The target is an RNA-binding S4 domain-containing protein from Alphaproteobacteria.

Target sequence: MRSRLDKWLWCARFYRTRVLAQAACERGAIRVNGSRTVKPHFLIGAGDVLTFAQGQTVRVVRVKALAERRGAAPDARTLYDDLSADPSPTEPRREPE

Starting nanobody, numbered sequentially along the chain: QVQLVESGGGVVQPGRSLRLSCAASGFTSDKSDDGWYRQAPGKQRELVASIVGSSGRTNYADSVKGRFTISRDNSKNTMYLQMNSLKPEDTAVYYCAKIVPIAPNDLEDYWGQGTQVTVSS

A model of the two together, with the target as the first chain:
Amino acid sequence: MRSRLDKWLWCARFYRTRVLAQAACERGAIRVNGSRTVKPHFLIGAGDVLTFAQGQTVRVVRVKALAERRGAAPDARTLYDDLSADPSPTEPRREPE
Amino acid sequence: QVQLVESGGGVVQPGRSLRLSCAASGFTSDKSDDGWYRQAPGKQRELVASIVGSSGRTNYADSVKGRFTISRDNSKNTMYLQMNSLKPEDTAVYYCAKIVPIAPNDLEDYWGQGTQVTVSS
Repeated sequence: MRSRLDKWLWCARFYRTRVLAQAACERGAIRVNGSRTVKPHFLIGAGDVLTFAQGQTVRVVRVKALAERRGAAPDARTLYDDLSADPSPTEPRREPE
Repeated sequence: QVQLVESGGGVVQPGRSLRLSCAASGFTSDKSDDGWYRQAPGKQRELVASIVGSSGRTNYADSVKGRFTISRDNSKNTMYLQMNSLKPEDTAVYYCAKIVPIAPNDLEDYWGQGTQVTVSS
């Protein structure tokens, strides 16, 4: 099973709008398994690794699930494993010590 | 002119180990996302292991967790992949890559030419 790169990026909330996701794809901003594509309709599936810049940093995510529709942020986070981020970048710090 | 050169591939029996090296020249960024990718005939390229440039966090494909270890030595501009308990399904051409941010929302990537790893009895 495969999904369009631009739709998936938008559903995963890496881009606020589908138009922005499409534009990022067209300018070659996204690598799929290390290979640059300029096609917003490039097909991706579970296990594919996407690499792109976010500001001045590299984001690396592994596709875990395909998107049927854009859901809320918790739903979006179930679509991928973030290989570049802190495991809990925004989670309130519990004081176990 | 950045060059990445892989070495250490070869033919080995199942259960054996190999260590791949990737020497970079003309490259001095410590913010690169370093990685090893592999591609078997007729299959899509896949990420095997990576080191995040800013944090040093390592990541592995599920199929290699516990068997492969990625590392790097920035003073030698070299990254490594230690491959233990090799299986026939690990047979592939292995590529090293360095990916760096060069501007807001823009990346540059550098790739080696690949080294063959064959695991067969």

All structures and outcomes here are computed predictions, and none has been tested by experiment.

## R57Y

In the starting design, our first reference, what happens when CDR2 receives the replacement R57Y?

Prediction: R57Y is expected to reduce affinity. Binder R57 hydrogen-bonds to the backbone of target D82 and A85, and with tyrosine no reliable binding pose emerges. Arginine's flexible reach and multiple hydrogen-bond donors probably suit this loop better than a rigid ring.

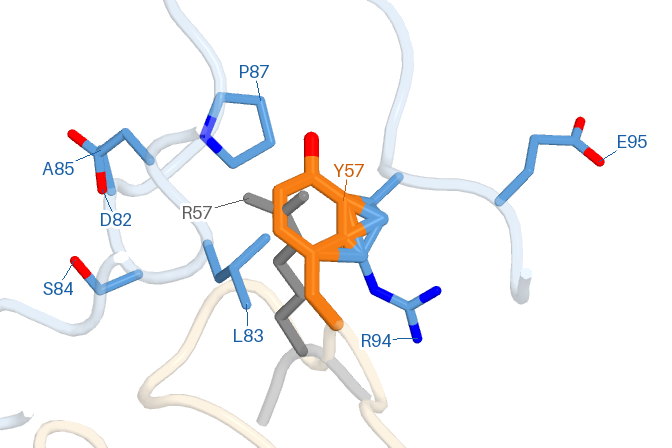
R57Y, with the old side chain gray, the new one orange and target residues, including D82 and A85, blue. Here and below, any dashes link polar atoms that lie close in one sampled model; some don't hold up in repeat predictions, and the text doesn't count them.

## L107Y

How does the binder respond to L107Y, which puts a larger, aromatic side chain in CDR3?

Prediction: A large predicted loss. Binder L107 nestles against target R31, T51, F52, A53 and V58, whereas the tyrosine design cannot be placed with confidence. A site this closely fitted around leucine may have no room for the ring.

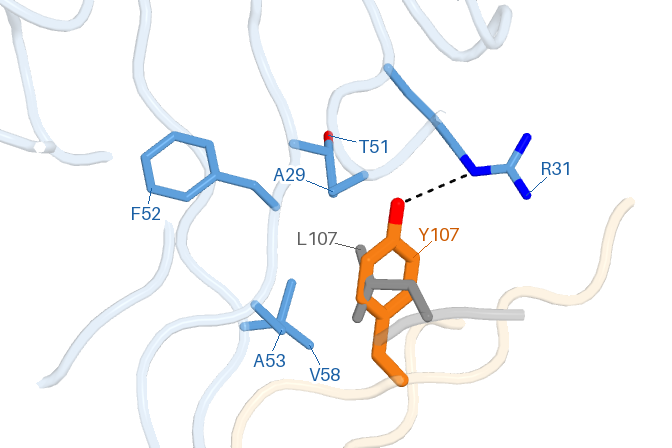
L107Y among target R31, T51, F52, A53 and V58.

## D106F

One position earlier in CDR3, what comes of trading a charge for a hydrophobic ring with D106F?

Prediction: Binding is predicted to weaken sharply. Binder D106 only grazes target A53, and the new design has no dependable pose, so contacts do not explain the loss. Aspartate may help maintain the loop's shape.

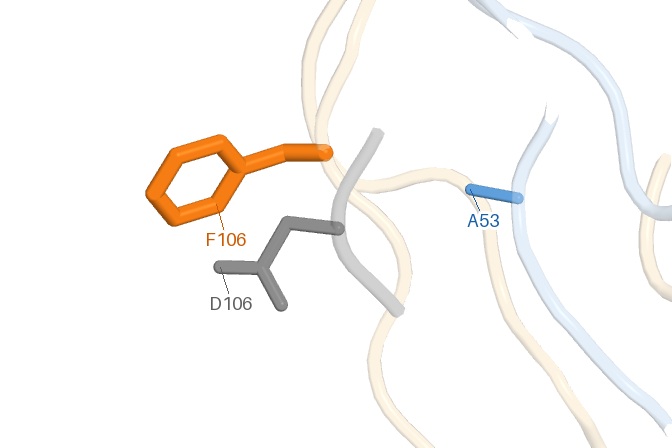
D106F near target A53, with the variant overlaid on the reference pose.

## S32Y

What does S32Y do, with tyrosine taking the place of a small serine in CDR1?

Prediction: It is expected to reduce affinity greatly. Binder S32 makes no consistent contact with the target, yet the tyrosine design loses a well-defined pose. The cause may lie within the nanobody, where extra bulk could disturb the binding loops.

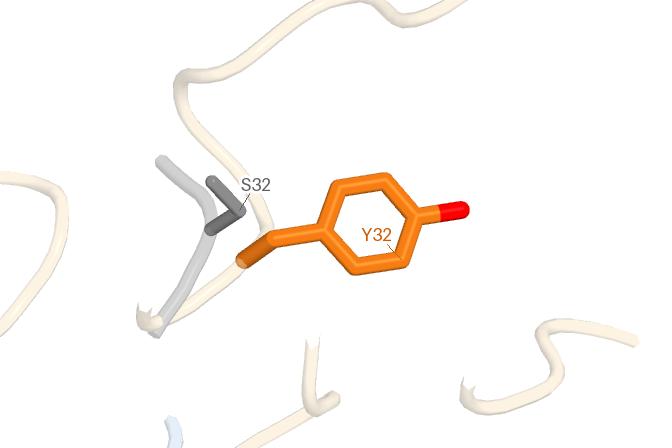
S32Y overlaid on the reference pose, with no target residue near enough to draw.

## R57H/L107Q

Suppose CDR2 and CDR3 change together, as R57H/L107Q. Which way does binding go?

Prediction: The pair is predicted to weaken binding. Its pose is uncertain, so we can read only what is at stake: the bonds from binder R57 to the backbone of target D82 and A85, and the fit of binder L107 around target T51 to A53. Histidine is shorter than arginine and glutamine more polar than leucine, and either could be responsible.

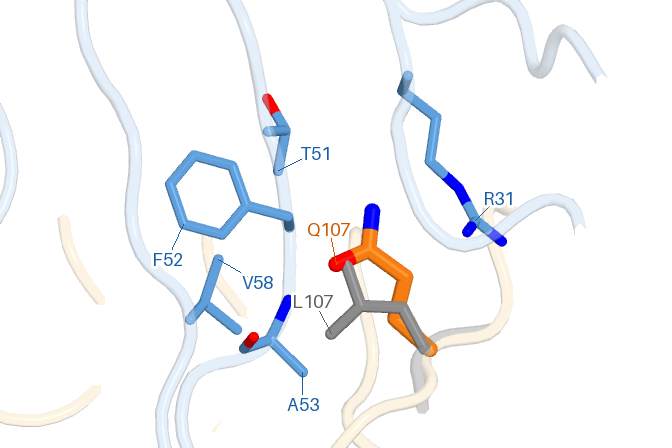
L107Q overlaid on the reference pose, beside target R31, T51, F52, A53 and V58.

## D33L

Back in CDR1, what follows when D33L exchanges an acid for a nonpolar side chain?

Prediction: A predicted gain. Binder D33 rests against target V58, while leucine reaches both V58 and V60. These strand valines offer a charge nothing to pair with, so covering them with hydrocarbon is plausibly more favorable. The D33L design becomes the reference.

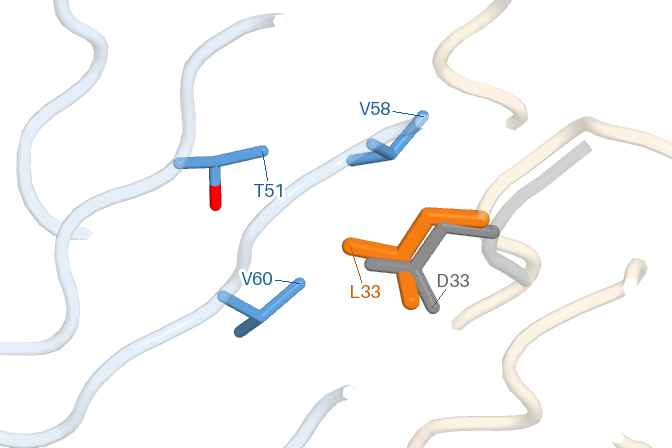
D33L facing target T51, V58 and V60.

## P101M/D109N

With L33 in place, how do the CDR3 replacements P101M/D109N fare?

Prediction: Together they are expected to enhance affinity. Binder M101 keeps proline's contacts with target Q56, T57 and V58 and adds A53. Binder N109 gives up a salt bridge to target R31 but hydrogen-bonds to it and to the G34 backbone. Elsewhere, binder K31 gains hydrogen bonds to target Q56, and binder I99 meets target R31. This design alone cannot assign the credit, and both replacements enter the reference.

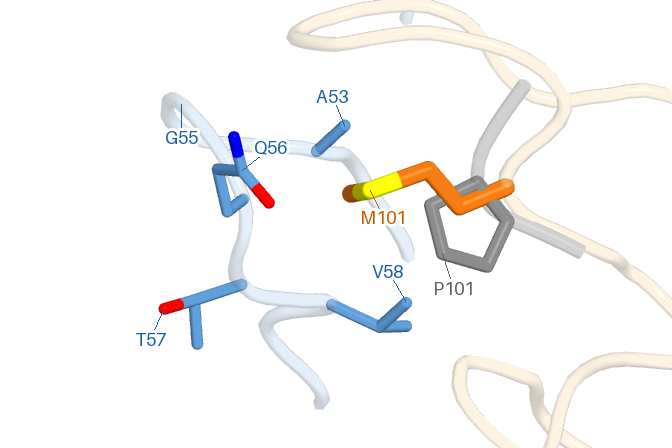
P101M alongside target A53, Q56, T57 and V58.

## V52N

What is the effect of V52N, which makes a CDR2 side chain polar?

Prediction: Binding is predicted to weaken. Binder V52 lies against target V60 and S84, whereas asparagine merely brushes V58. Binder R57 also loses its hold on target D82 and L83, although framework residues N59 and W111 gain contacts with target L83 and G34, respectively. The surface around target V60 seems to prefer a nonpolar partner.

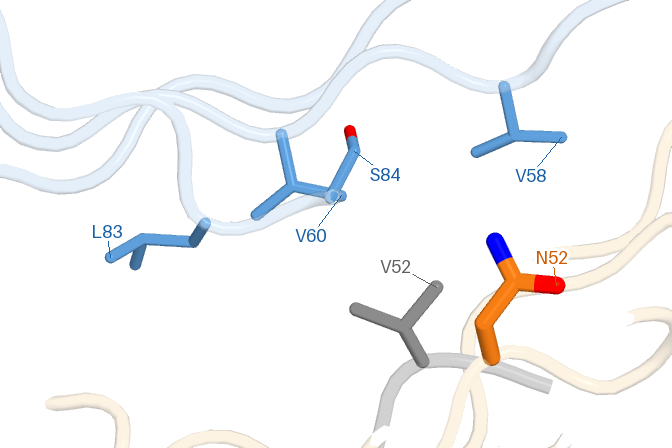
V52N with target V58, V60, L83 and S84.

## S32W

How does the current reference take S32W, which brings the largest side chain into CDR1?

Prediction: The predicted loss is large. Serine and tryptophan both barely reach target V58, and binder I99 loses contact with target R31, which hardly accounts for so much. Taken with S32Y, the result suggests that this position cannot accommodate a bulky ring.

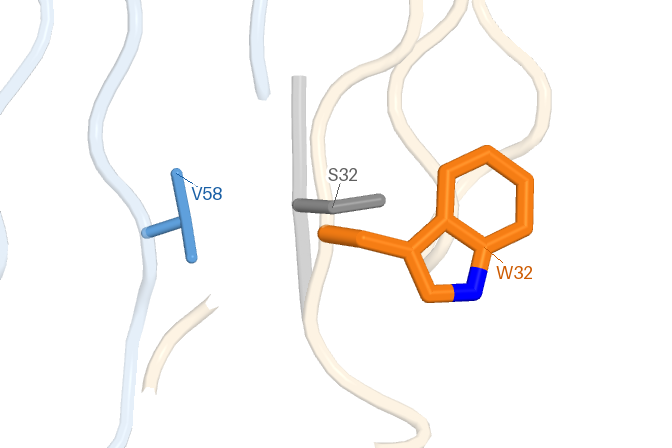
S32W near target V58.

## R57Y/N109Y

What if tyrosines enter both CDR2 and CDR3, as R57Y/N109Y?

Prediction: This pair is expected to reduce affinity substantially. Binder Y57 lies along target A85, D86 and P87, without arginine's bond to the D82 backbone. Binder Y109 touches target R31 and T51 but lacks asparagine's hydrogen bonds to R31 and G34. Ring contacts appear to be a poor exchange for these polar bonds, though we cannot separate the two replacements.

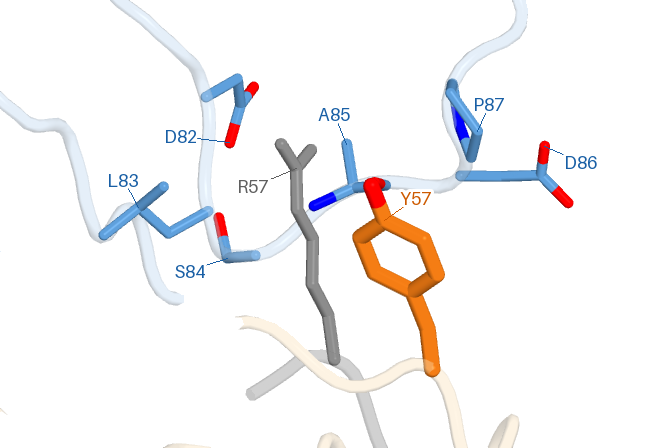
R57Y beside target D82 through P87.

## N105G

Does removing a CDR3 side chain with N105G make a difference?

Prediction: Expected affinity is about unchanged. Binder N105 bonds to the backbone of target G55 through both its side chain and its own backbone. Glycine retains the bond between backbones, suggesting that the side chain adds little. The reference keeps N105.

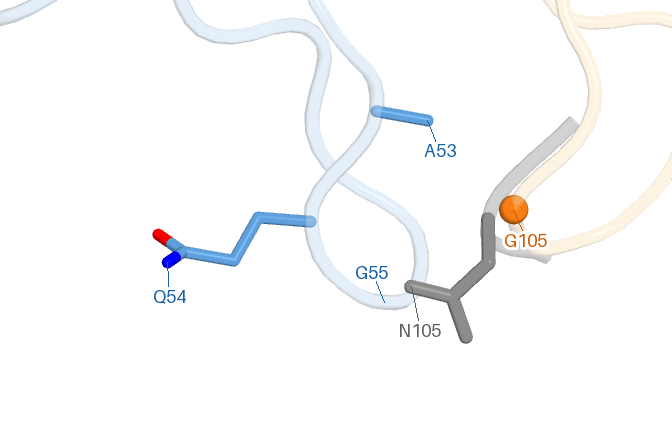
N105G next to target A53, Q54 and G55.

## I99L/N109D

Where does I99L/N109D lead, moving a branch point and restoring a charge in CDR3?

Prediction: There is no clear predicted gain or loss. Binder L99 contacts target R31 and T51 as isoleucine does. Binder D109 forms a salt bridge with target R31 but drops the bond to G34, and binder M101 loses target V58. The replacements could each be neutral or could cancel, and the pair is not carried forward.

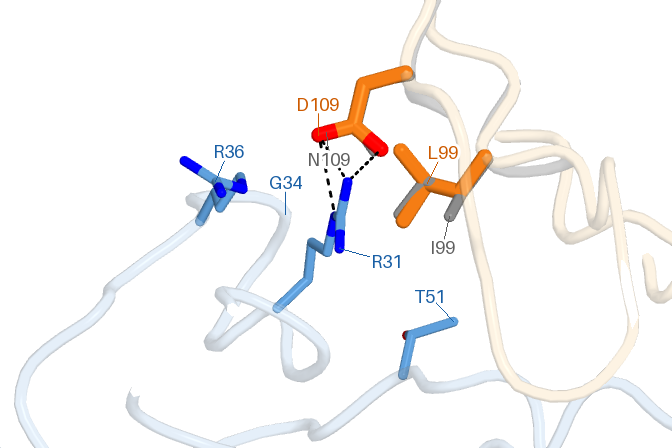
I99L/N109D with target R31, G34, R36 and T51.

## L33I

Leucine and isoleucine are isomers, so what should we expect from L33I in CDR1?

Prediction: A predicted loss. In this reference, binder L33 touches target T51 and V60, while isoleucine touches V58 and V60. Binder K31 also loses its bond to the target Q56 backbone. Both side chains are hydrophobic, so the difference probably comes from shape, with isoleucine branching closer to the backbone.

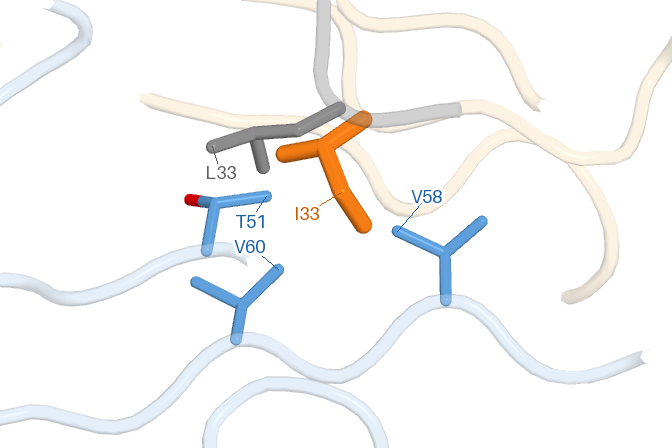
L33I against target T51, V58 and V60.

## N109D

What does N109D do on its own?

Prediction: It is predicted to strengthen binding. A salt bridge to target R31 replaces the neutral hydrogen bonds to R31 and G34, and the paired charges likely explain the gain. This design becomes the reference.

With position 109 back to its starting residue, only P101M separates this design from the D33L design, so methionine earns the credit for the earlier predicted gain. The comparison with I99L/N109D also suggests that leucine at 99 cancels the benefit of aspartate.

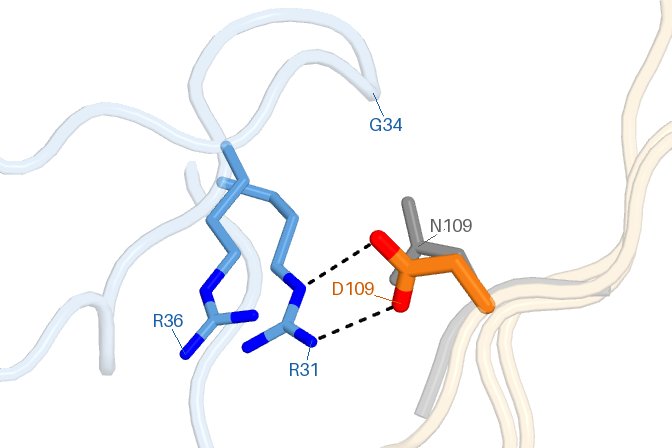
N109D near target R31, G34 and R36.

## L107T

How does the new reference respond to L107T, a smaller and more polar side chain in CDR3?

Prediction: L107T is expected to reduce affinity markedly. Threonine adds hydrogen bonds to target R31 and, through its backbone, R36, but of leucine's close fit against R31, T51, F52 and A53, only A53 remains. The pose shifts, and the bond between the backbones of binder N105 and target G55 disappears. With tyrosine also faring badly, this site appears to need both leucine's size and its nonpolar character.

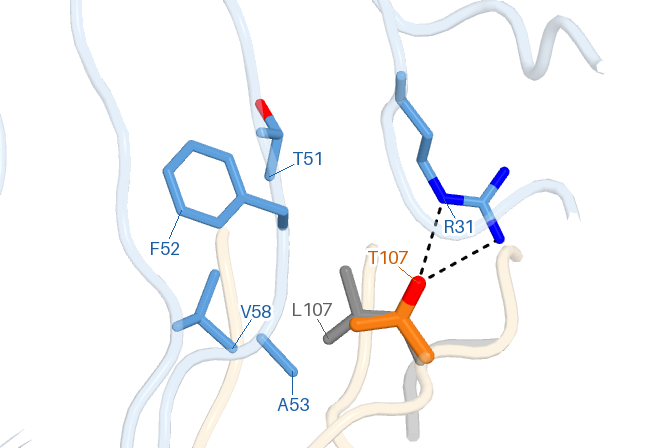
L107T amid target R31, T51, F52, A53 and V58.

## I99Y

What happens when I99Y places a ring and a hydroxyl near the start of CDR3?

Prediction: The result is a predicted loss. Binder Y99 retains contact with target R31 and T51 and adds a hydrogen bond to the G34 backbone. However, binder L107 loses target T51, and binder R57 loses target L83. The ring may unsettle other contacts enough to outweigh even a new salt bridge between binder D109 and target R36.

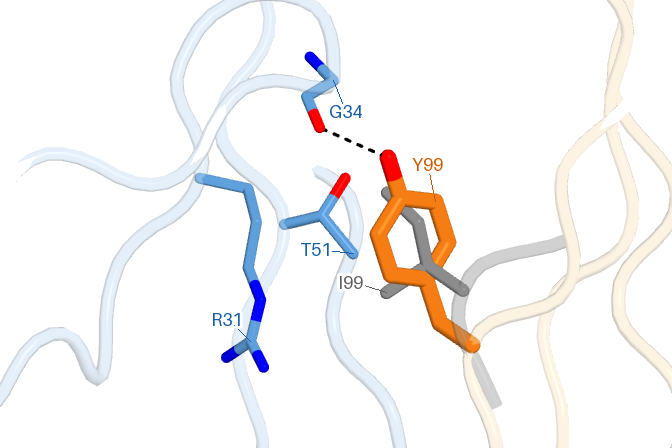
I99Y with target R31, G34 and T51.

## P104F

Does exchanging a CDR3 proline for phenylalanine, P104F, alter binding?

Prediction: Predicted affinity stays much the same. Binder P104 skims target G55 and Q56, and phenylalanine leans on them more fully. A glycine and a polar glutamine probably offer little hydrophobic surface to bury. The reference retains proline.

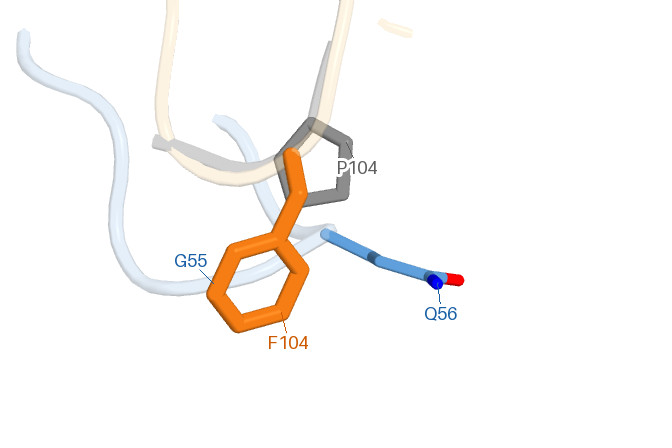
P104F beside target G55 and Q56.

## S55T

What comes of adding a single methyl group in CDR2 with S55T?

Prediction: It is expected to enhance affinity. Binder S55 makes only glancing contact with target L83, S84 and D86. Threonine hydrogen-bonds to the backbone of target L83 and sits against S84, perhaps because its branched side chain holds the hydroxyl in a useful orientation. S55T joins the reference.

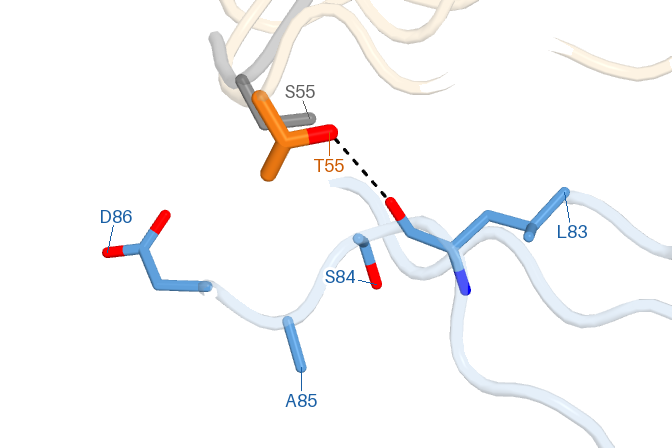
S55T alongside target L83, S84, A85 and D86.

## What the predictions favor

The best design overall is D33L/S55T/P101M, with a large predicted gain over the start and a confidently modelled interface.

Final sequence: QVQLVESGGGVVQPGRSLRLSCAASGFTSDKSLDGWYRQAPGKQRELVASIVGSTGRTNYADSVKGRFTISRDNSKNTMYLQMNSLKPEDTAVYYCAKIVMIAPNDLEDYWGQGTQVTVSS

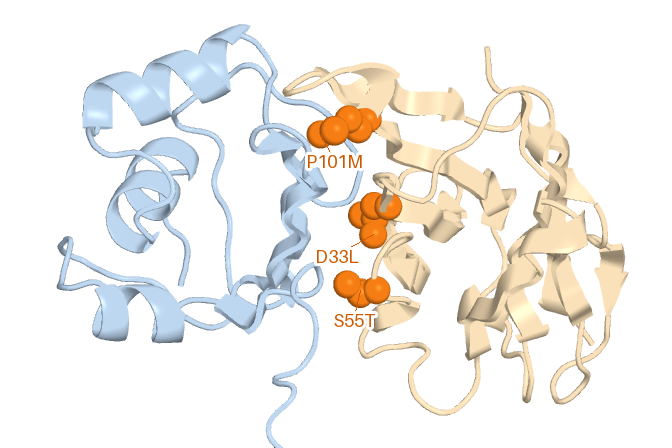
The final complex, with the target pale blue, the binder pale orange and the side chains changed by D33L/S55T/P101M as orange spheres.

Across the target's strands, the predictions favor nonpolar side chains of the appropriate shape. Binder L33 and V52 cover target V60, binder M101 spans target A53 and Q56 to V58, and binder I99 and L107 gather around target R31 and T51. Shape seems to matter even between isomers, with leucine preferred at 33 and isoleucine apparently preferred at 99.

Around this patch, they favor specific polar partners. An aspartate at binder 109 pairs with target R31, while binder T55 and R57 hydrogen-bond to the target backbone between D82 and A85. Binder position 105 can hold target G55 through its backbone alone, and both it and position 104 tolerate the replacements tried.

The predictions argue against aromatic rings at binder positions 32, 57, 99, 106 and 107, against polar side chains at 33, 52 and 107, and against removing the charge at 109. Binder S32 and D106 hardly contact the target, yet they are best kept as they are: a residue with few contacts is not necessarily free to change.